# A nanobody against a Bradyrhizobium DUF6894 protein

The surface covered by this nanobody combines the edge of a β-sheet with a neighbouring helical face, where hydrophobic side chains lie among acidic ones. It belongs to a DUF6894 family protein from an unclassified Bradyrhizobium, and the sequence used may be just one domain. All structures and binding outcomes here came from computation, not measurement.

Target: MPRYVFRIRQGTYSSDVHVDLADHDAAWHEGAKVCSDLIRDVVEDLKDSPEWRLEVSDEADEPLYLFRLTAETFKKE

Starting nanobody: QVQLQESGGGLVQPGGSLRLSCAASGSDISRSANGWYRQPPGKQREWVATIILKRIKLYADSVKGRFAISRDNAKNTVYLQMNDLKPEDTAVYYCNASRNDRESWGQGTQVTVSS

Backbone model:
Amino acid sequence: MPRYVFRIRQGTYSSDVHVDLADHDAAWHEGAKVCSDLIRDVVEDLKDSPEWRLEVSDEADEPLYLFRLTAETFKKE
Amino acid sequence: QVQLQESGGGLVQPGGSLRLSCAASGSDISRSANGWYRQPPGKQREWVATIILKRIKLYADSVKGRFAISRDNAKNTVYLQMNDLKPEDTAVYYCNASRNDRESWGQGTQVTVSS
Repeated sequence: MPRYVFRIRQGTYSSDVHVDLADHDAAWHEGAKVCSDLIRDVVEDLKDSPEWRLEVSDEADEPLYLFRLTAETFKKE
Repeated sequence: QVQLQESGGGLVQPGGSLRLSCAASGSDISRSANGWYRQPPGKQREWVATIILKRIKLYADSVKGRFAISRDNAKNTVYLQMNDLKPEDTAVYYCNASRNDRESWGQGTQVTVSS
């Protein structure tokens, strides 16, 4: 089963997660699931560090997909 | 540095359950990605489950519905609850922690499911 790397980044935070998935389409759908669940976990962090990125690469470290979640606030008072 | 130690492996009959623990020391794993991997006899290591942040949980298709990953931040420990065990789940199970380009692995715990 092919291996993929999910690289998660926010500001100075980073983690690399190795997962085994059937193919690139499975990696796309699993990445989307991570992003949909991510909002619930990072809502407070997005106020201070307003971008999360998930980069999906294959085992040869070739990038396949980039998912970005951003939030901005317009009041700084 | 994070140091990881697995425990809870053993011999179990098919259909049985085990709970693996991965105790972390040296630093707080509460904002790291934590995973379980396994190496079956004579095979390459394969991914089992990952928990990211508080509640993002990913599972290999072969274990969905049978295994559950969790993390207790107060105890700095990651768990893998394994239910409905099958002979093909026989492997050495390793835990992993990843944050800020640092990756740590435990030494492994043997799980044997005998028919």

Residues are numbered sequentially along each chain, without an antibody numbering scheme. In the starting model, the binder's CDR3 lay along the target strand from Y13 to D16, CDR2 reached across to the helical face, and framework residues met the target's H18, V19 and D20. Each candidate was made from the running best and compared with it.

## The strand edge and the helical face

The first candidate carried S98H in CDR3, where serine hydrogen-bonded to the backbone of target D16. The change was predicted to destabilize the complex. Histidine kept that bond and packed against D16, but the binder's R31 lost its backbone bond to target Y13. The larger side chain may have nudged the neighbouring loops out of place.

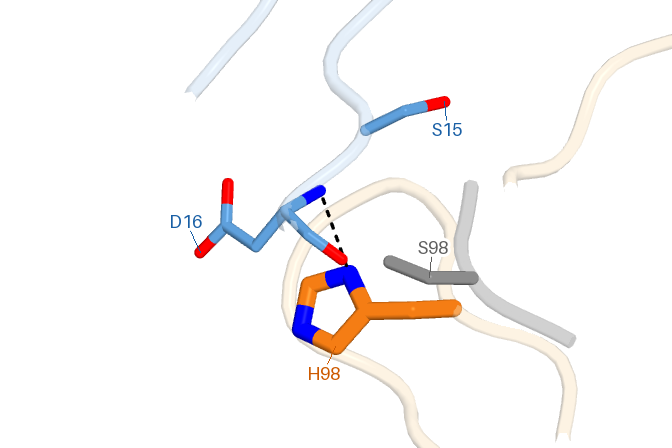
S98H beside target S15 and D16, with the old side chain gray, the new one orange and target residues blue. Each close-up shows one of several predicted models, with close polar atoms joined by dashes; the text follows the consensus of the predictions, so the two can differ.

L58E altered a CDR2 leucine that rested on the target's E30 and V34. Predicted affinity decreased sharply, and no reliable binding arrangement emerged. A carboxylate here would probably both spoil the hydrophobic contact with V34 and be repelled by E30.

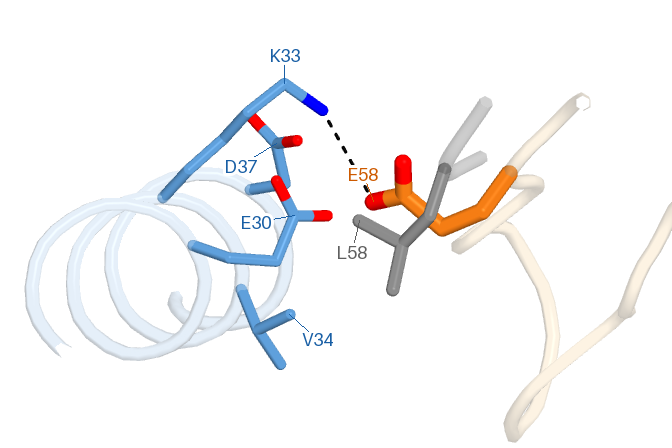
L58E with target E30, K33, V34 and D37.

S98Y again replaced the serine bonded to the backbone of target D16. This candidate underperformed in silico. Tyrosine packed on D16 and hydrogen-bonded to it, while the binder's R45 lost its backbone bond to target R3. As with histidine, a ring seemed to gain local contact at a cost elsewhere.

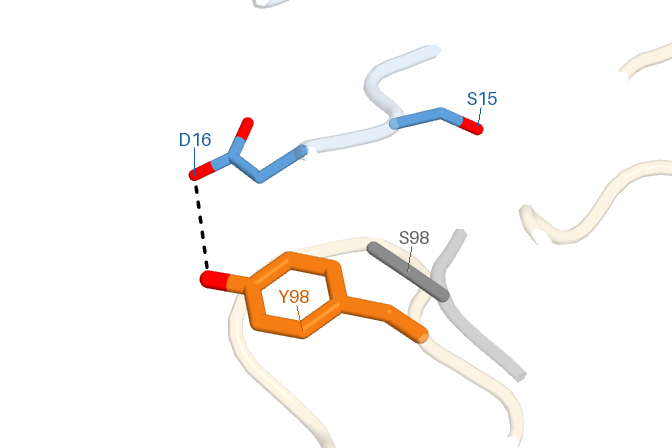
S98Y near target S15 and D16.

I56T+L58F changed the isoleucine lying on target V34, D37 and L38, along with the leucine on target E30 and V34. The modelled interaction got much weaker. Phenylalanine reached further, to the target's F6 and V17, but threonine only grazed the helix, and the binder's K54 lost its backbone bond to target D41. Lost hydrophobic cover at 56 or crowding at 58 could have been responsible.

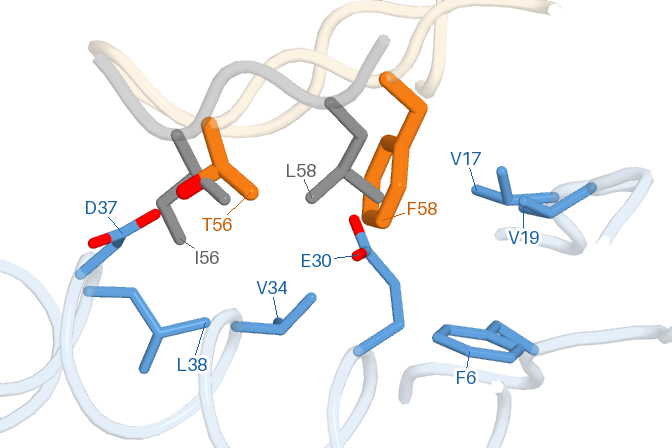
I56T+L58F among target F6, V17, V19, E30, V34, D37 and L38.

R99P replaced a CDR3 arginine that packed against target Y13. The change was predicted to stabilize the complex, and it entered the running best. Proline made no persistent contact itself. Some older contacts disappeared, including the bond from binder S98 to target D16, but the backbone of binder A33 now bonded to target Y13 and S15, and that of binder L53 to Y13. Proline restricts backbone motion and may have helped the loops settle against the strand.

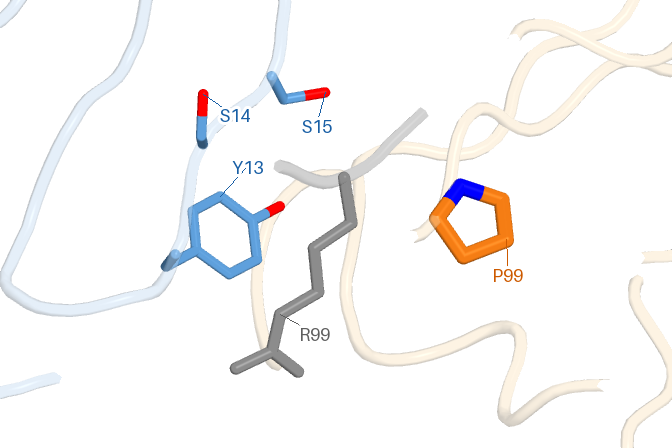
R99P alongside target Y13, S14 and S15.

## CDR2 and the hydrophobic side of the sheet

With P99 in place, I52R changed a CDR2 isoleucine that packed on target I8. It was expected to hurt badly, and the model could not place the binder with confidence. A long, charged side chain was probably hard to bury against this hydrophobic spot.

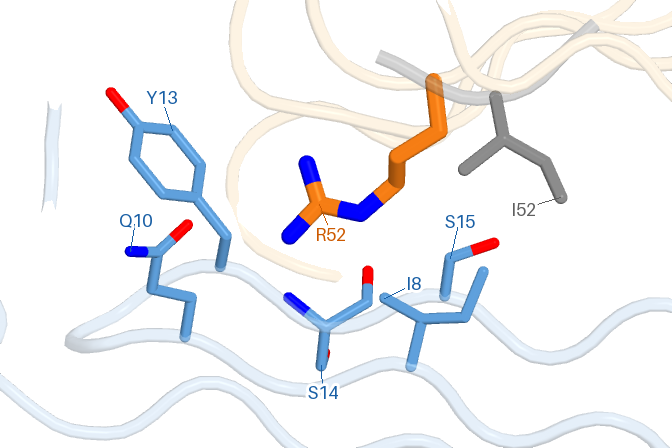
I52R with target I8, Q10, Y13, S14 and S15.

I52L+R55I paired a change at that same isoleucine with replacement of an arginine that formed a salt bridge to target D41. Predicted affinity decreased. L52 packed on target I8 and V17, and I55 lay against target D37, R40 and D41, keeping a backbone bond to D41. The salt bridge was gone, as were the bonds from binder A33 and L53 to target Y13. Either altered shape at 52 or lost polarity at 55 might explain the result.

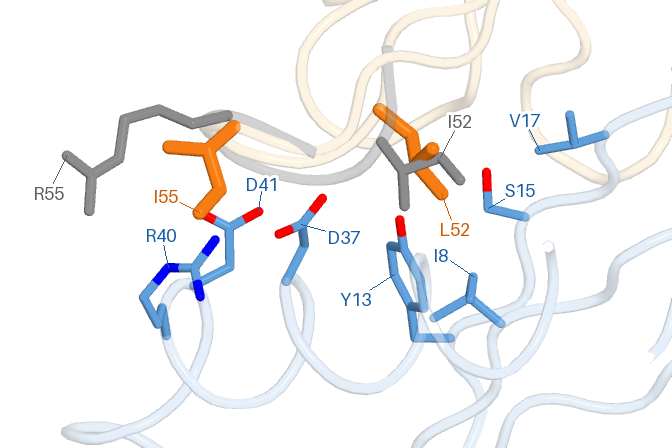
I52L+R55I amid target I8, Y13, S15, V17, D37, R40 and D41.

In I52E+L58F, the residues replaced were the isoleucine on target I8 and the leucine, which now touched target F6 as well as E30 and V34. The pair was predicted to destabilize the complex severely. Glutamate hydrogen-bonded to target Y13 and S15, and phenylalanine added packing on target V17 and V19. However, binder A33 lost its bonds to the strand, and binder Y37 its bond to target H18. A buried charge, an oversized ring or both may have displaced the binder.

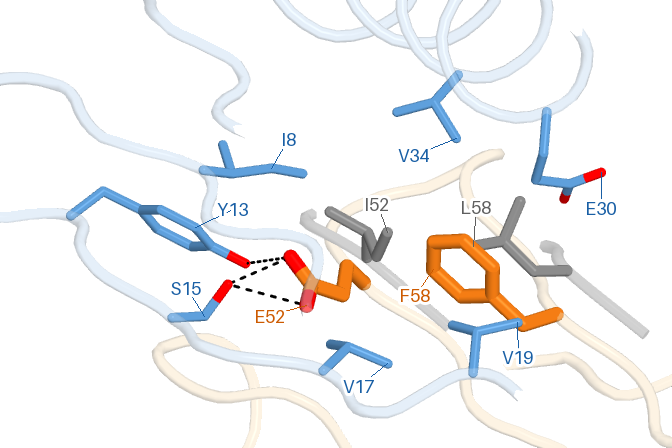
I52E+L58F with target I8, Y13, S15, V17, V19, E30 and V34.

Y59E changed a CDR2 tyrosine that had no lasting contact with the target. Predicted affinity was essentially unchanged, and the tyrosine was retained. Glutamate made no lasting contact either, which probably explains why a charge was tolerated here but not at neighbouring position 58.

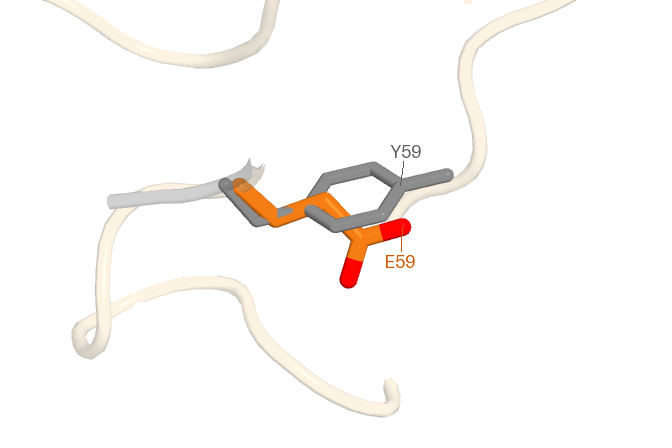
Y59E, with no target residue near enough to be drawn.

I52K+Y59F altered both the isoleucine on target I8 and that noncontacting tyrosine. The candidate underperformed by a wide margin in silico and gave no dependable model of the complex. Lysine was the likelier cause, since arginine alone had behaved similarly and position 59 had tolerated a more drastic change, although it was not tested by itself.

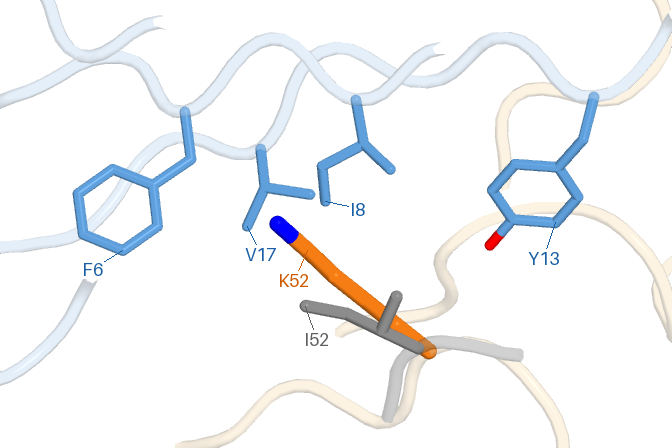
I52K, with the variant laid onto the earlier design's pose, near target F6, I8, Y13 and V17.

## The loops around the strand edge

S32G removed the side chain of a CDR1 serine that only brushed target Y13, S14 and S15. The modelled interaction got weaker. Glycine also made little contact, and although nearby residues gained packing, binder A33 and L53 lost their backbone bonds to target Y13. Glycine's flexibility may have loosened the loop that presented A33.

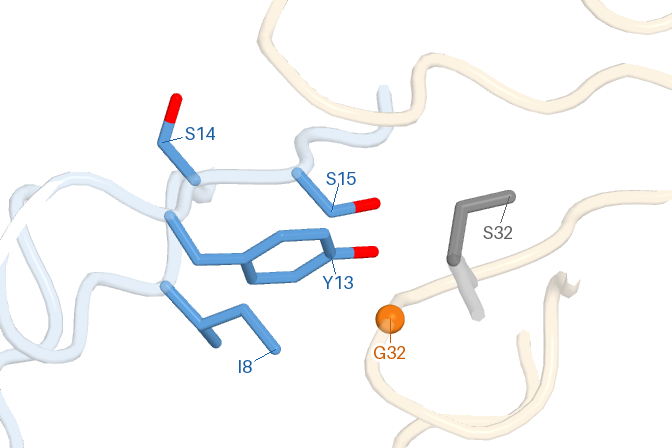
S32G next to target I8, Y13, S14 and S15.

S32F put a large ring in place of the same lightly touching serine. It was expected neither to help nor to hurt, and it was not adopted. Phenylalanine merely skimmed the same target residues, suggesting that this position had room for bulk but little to gain from it.

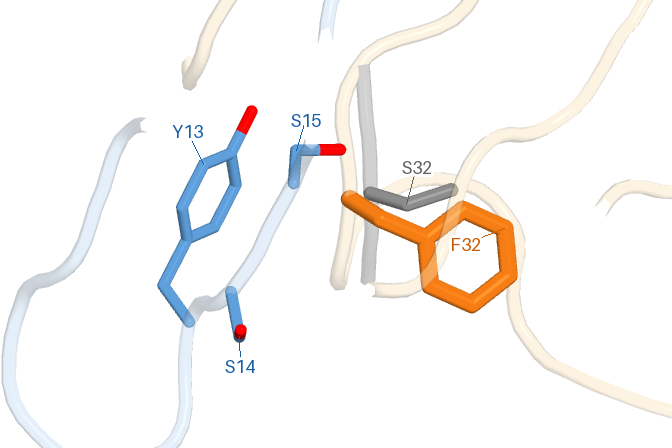
S32F by target Y13, S14 and S15.

L53M+R55S changed two CDR2 residues: the leucine that packed on target Y13 and bonded to it through its backbone, and the arginine salt-bridged to target D41. The candidate outperformed the running best in silico, and both changes were carried forward. Methionine kept the Y13 contacts and also reached D41, while serine bonded to D41 through both side chain and backbone. Binder S98 gained a bond to target S15. The salt bridge thus appeared dispensable, but the benefit could not be assigned to either change alone.

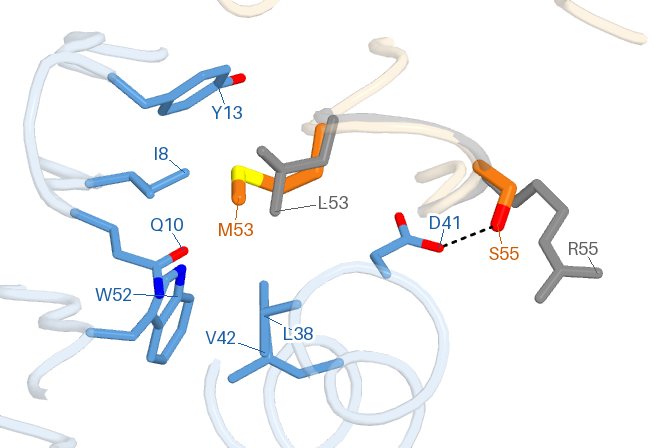
L53M+R55S among target I8, Q10, Y13, L38, D41, V42 and W52.

S98G removed the hydroxyl now bonded to target S15. The modelled interaction stayed about as strong, and serine was kept. Glycine had no stable target contact, so that bond apparently contributed little. Together with the earlier histidine and tyrosine results, this suggested that small size mattered most at 98.

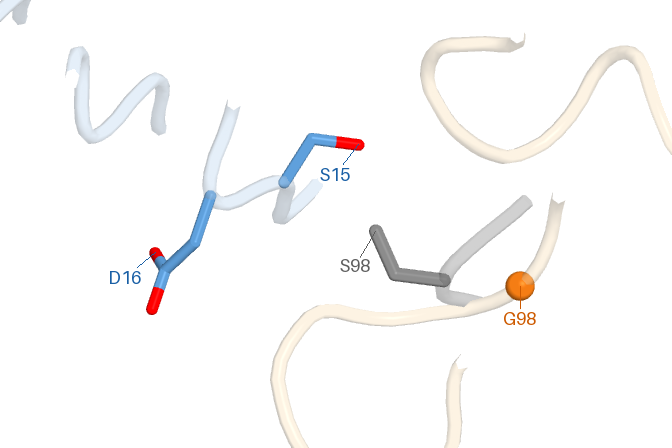
S98G close to target S15 and D16.

N100S shortened a CDR3 asparagine that by this stage had only a glancing contact with target S14. Predicted affinity increased, and the change joined the running best. Serine hydrogen-bonded to the target's R9, S14 and D16 and to the backbone at S14 and S15. Main chain also paired with main chain, binder S100 with target S14 and binder S98 with target D16. The shorter side chain probably let CDR3 lie closer to the strand edge.

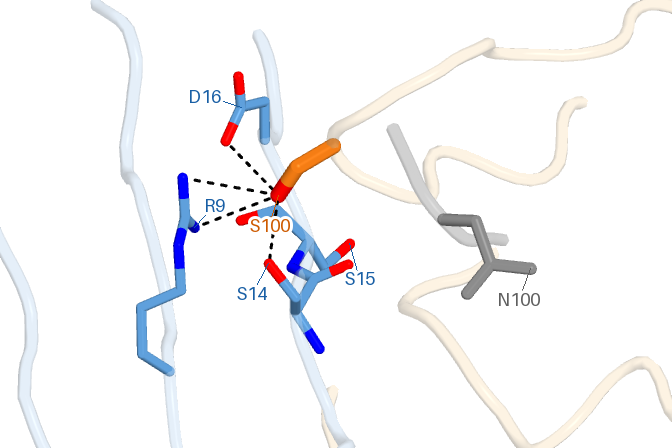
N100S, with the old binder laid onto the new pose, beside target R9, S14, S15 and D16.

S32M+N34H changed the CDR1 serine that brushed target Y13 to S15 and an asparagine with no steady contact. The pair was expected to hurt. Methionine scarcely reached Y13 and histidine did not engage the target, while binder S98 and S100 lost some bonds to the strand. Since phenylalanine had been tolerated at 32, histidine may have disturbed CDR3, but neither change was isolated.

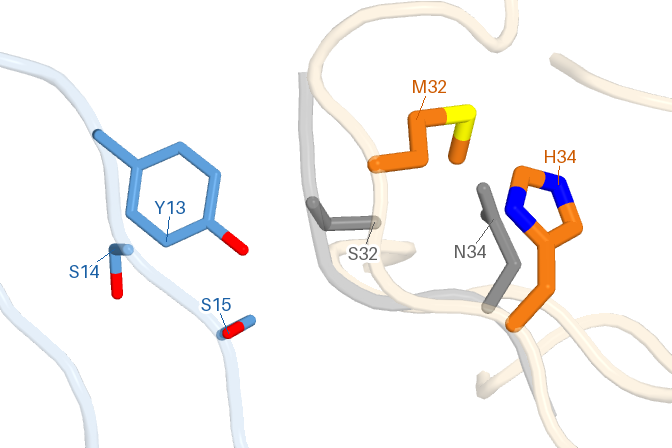
S32M+N34H near target Y13, S14 and S15.

## The helical face and CDR3

I56V+L58M changed the isoleucine on target V34, D37 and L38, whose backbone also bonded to target D41, and the leucine on target F6, E30 and V34. Predicted affinity barely moved, and the running best stood. Both replacements packed on the same partners as before, consistent with a patch that accepted similar nonaromatic, hydrophobic side chains.

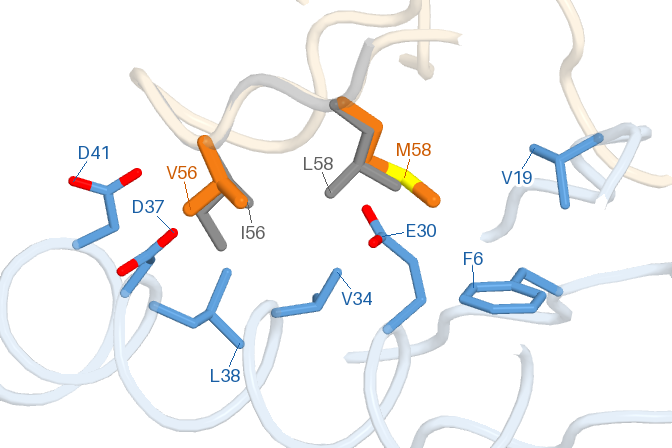
I56V+L58M with target F6, V19, E30, V34, D37, L38 and D41.

L58M+E103Q altered that leucine together with a CDR3 glutamate that lightly touched target H18. The candidate performed on a par with the running best in silico and was not taken forward. Methionine again preserved the packing, and glutamine bonded to the backbone of target D16. The added bond brought no evident net gain.

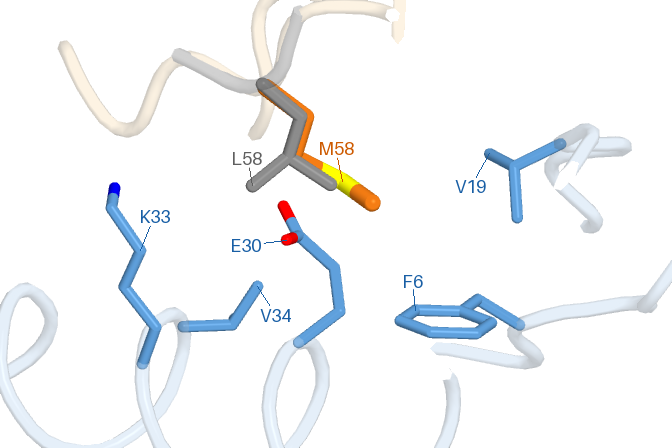
L58M amid target F6, V19, E30, K33 and V34.

P99T replaced the proline, which made only faint contact with target S14, S15 and D16. The change was predicted to destabilize the complex. Threonine touched the same residues just as faintly. Binder K54 traded its backbone bond to target D41 for a salt bridge to target D45, and binder A33 lost its bonds to target Y13 and S15. Those A33 bonds had also been absent with arginine at 99, supporting the inference that proline acted through loop shape.

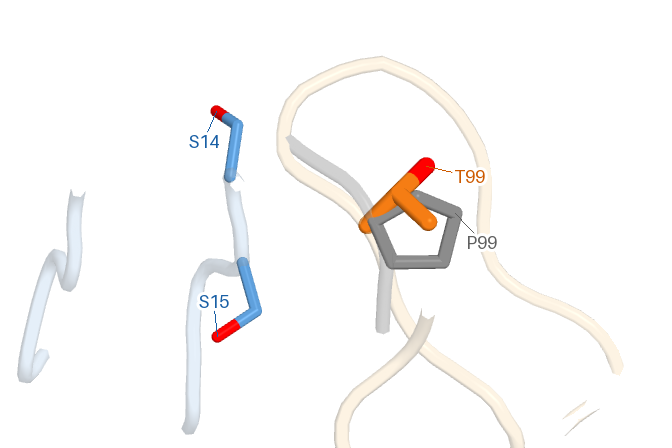
P99T alongside target S14 and S15.

## What this target wants from a binder

The best design overall carried L53M+R55S+R99P+N100S, and its predicted affinity was much higher than that of the starting nanobody.

Final nanobody: QVQLQESGGGLVQPGGSLRLSCAASGSDISRSANGWYRQPPGKQREWVATIIMKSIKLYADSVKGRFAISRDNAKNTVYLQMNDLKPEDTAVYYCNASPSDRESWGQGTQVTVSS

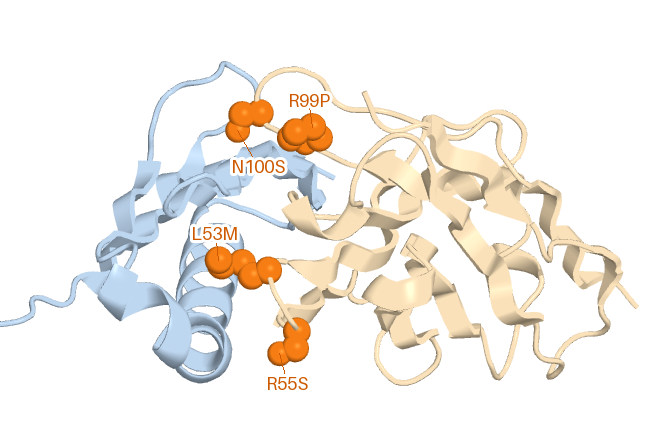
The whole final complex, with the target pale blue, the binder pale orange and side chains that differ from the start as orange spheres.

The predictions favored close hydrogen bonding along the target strand from Y13 to D16. On the binder, that meant a small residue at 98, proline at 99 and serine at 100, with the backbones of A33 and M53 also engaging the strand. Rings at 98 and glycine at 32 were best avoided.

In CDR2, the models favored moderately sized hydrophobic side chains: isoleucine at 52 against target I8, isoleucine or valine at 56 against target V34 and L38, and leucine or methionine at 58 against target F6 and V34. Methionine at 53 and serine at 55 were favored as a pair, with binder residues 54 to 56 hydrogen-bonding to target D41. The framework residues Y37, R45 and W47, never varied, completed the modelled interface at target H18, R3, V19 and D20.

The largest predicted losses came in candidates with a charge at 52 or 58, or with phenylalanine at 58, which was only tested alongside other changes. Throughout, extra contacts at the changed residue were a poor guide when hydrogen bonds elsewhere in the interface were lost.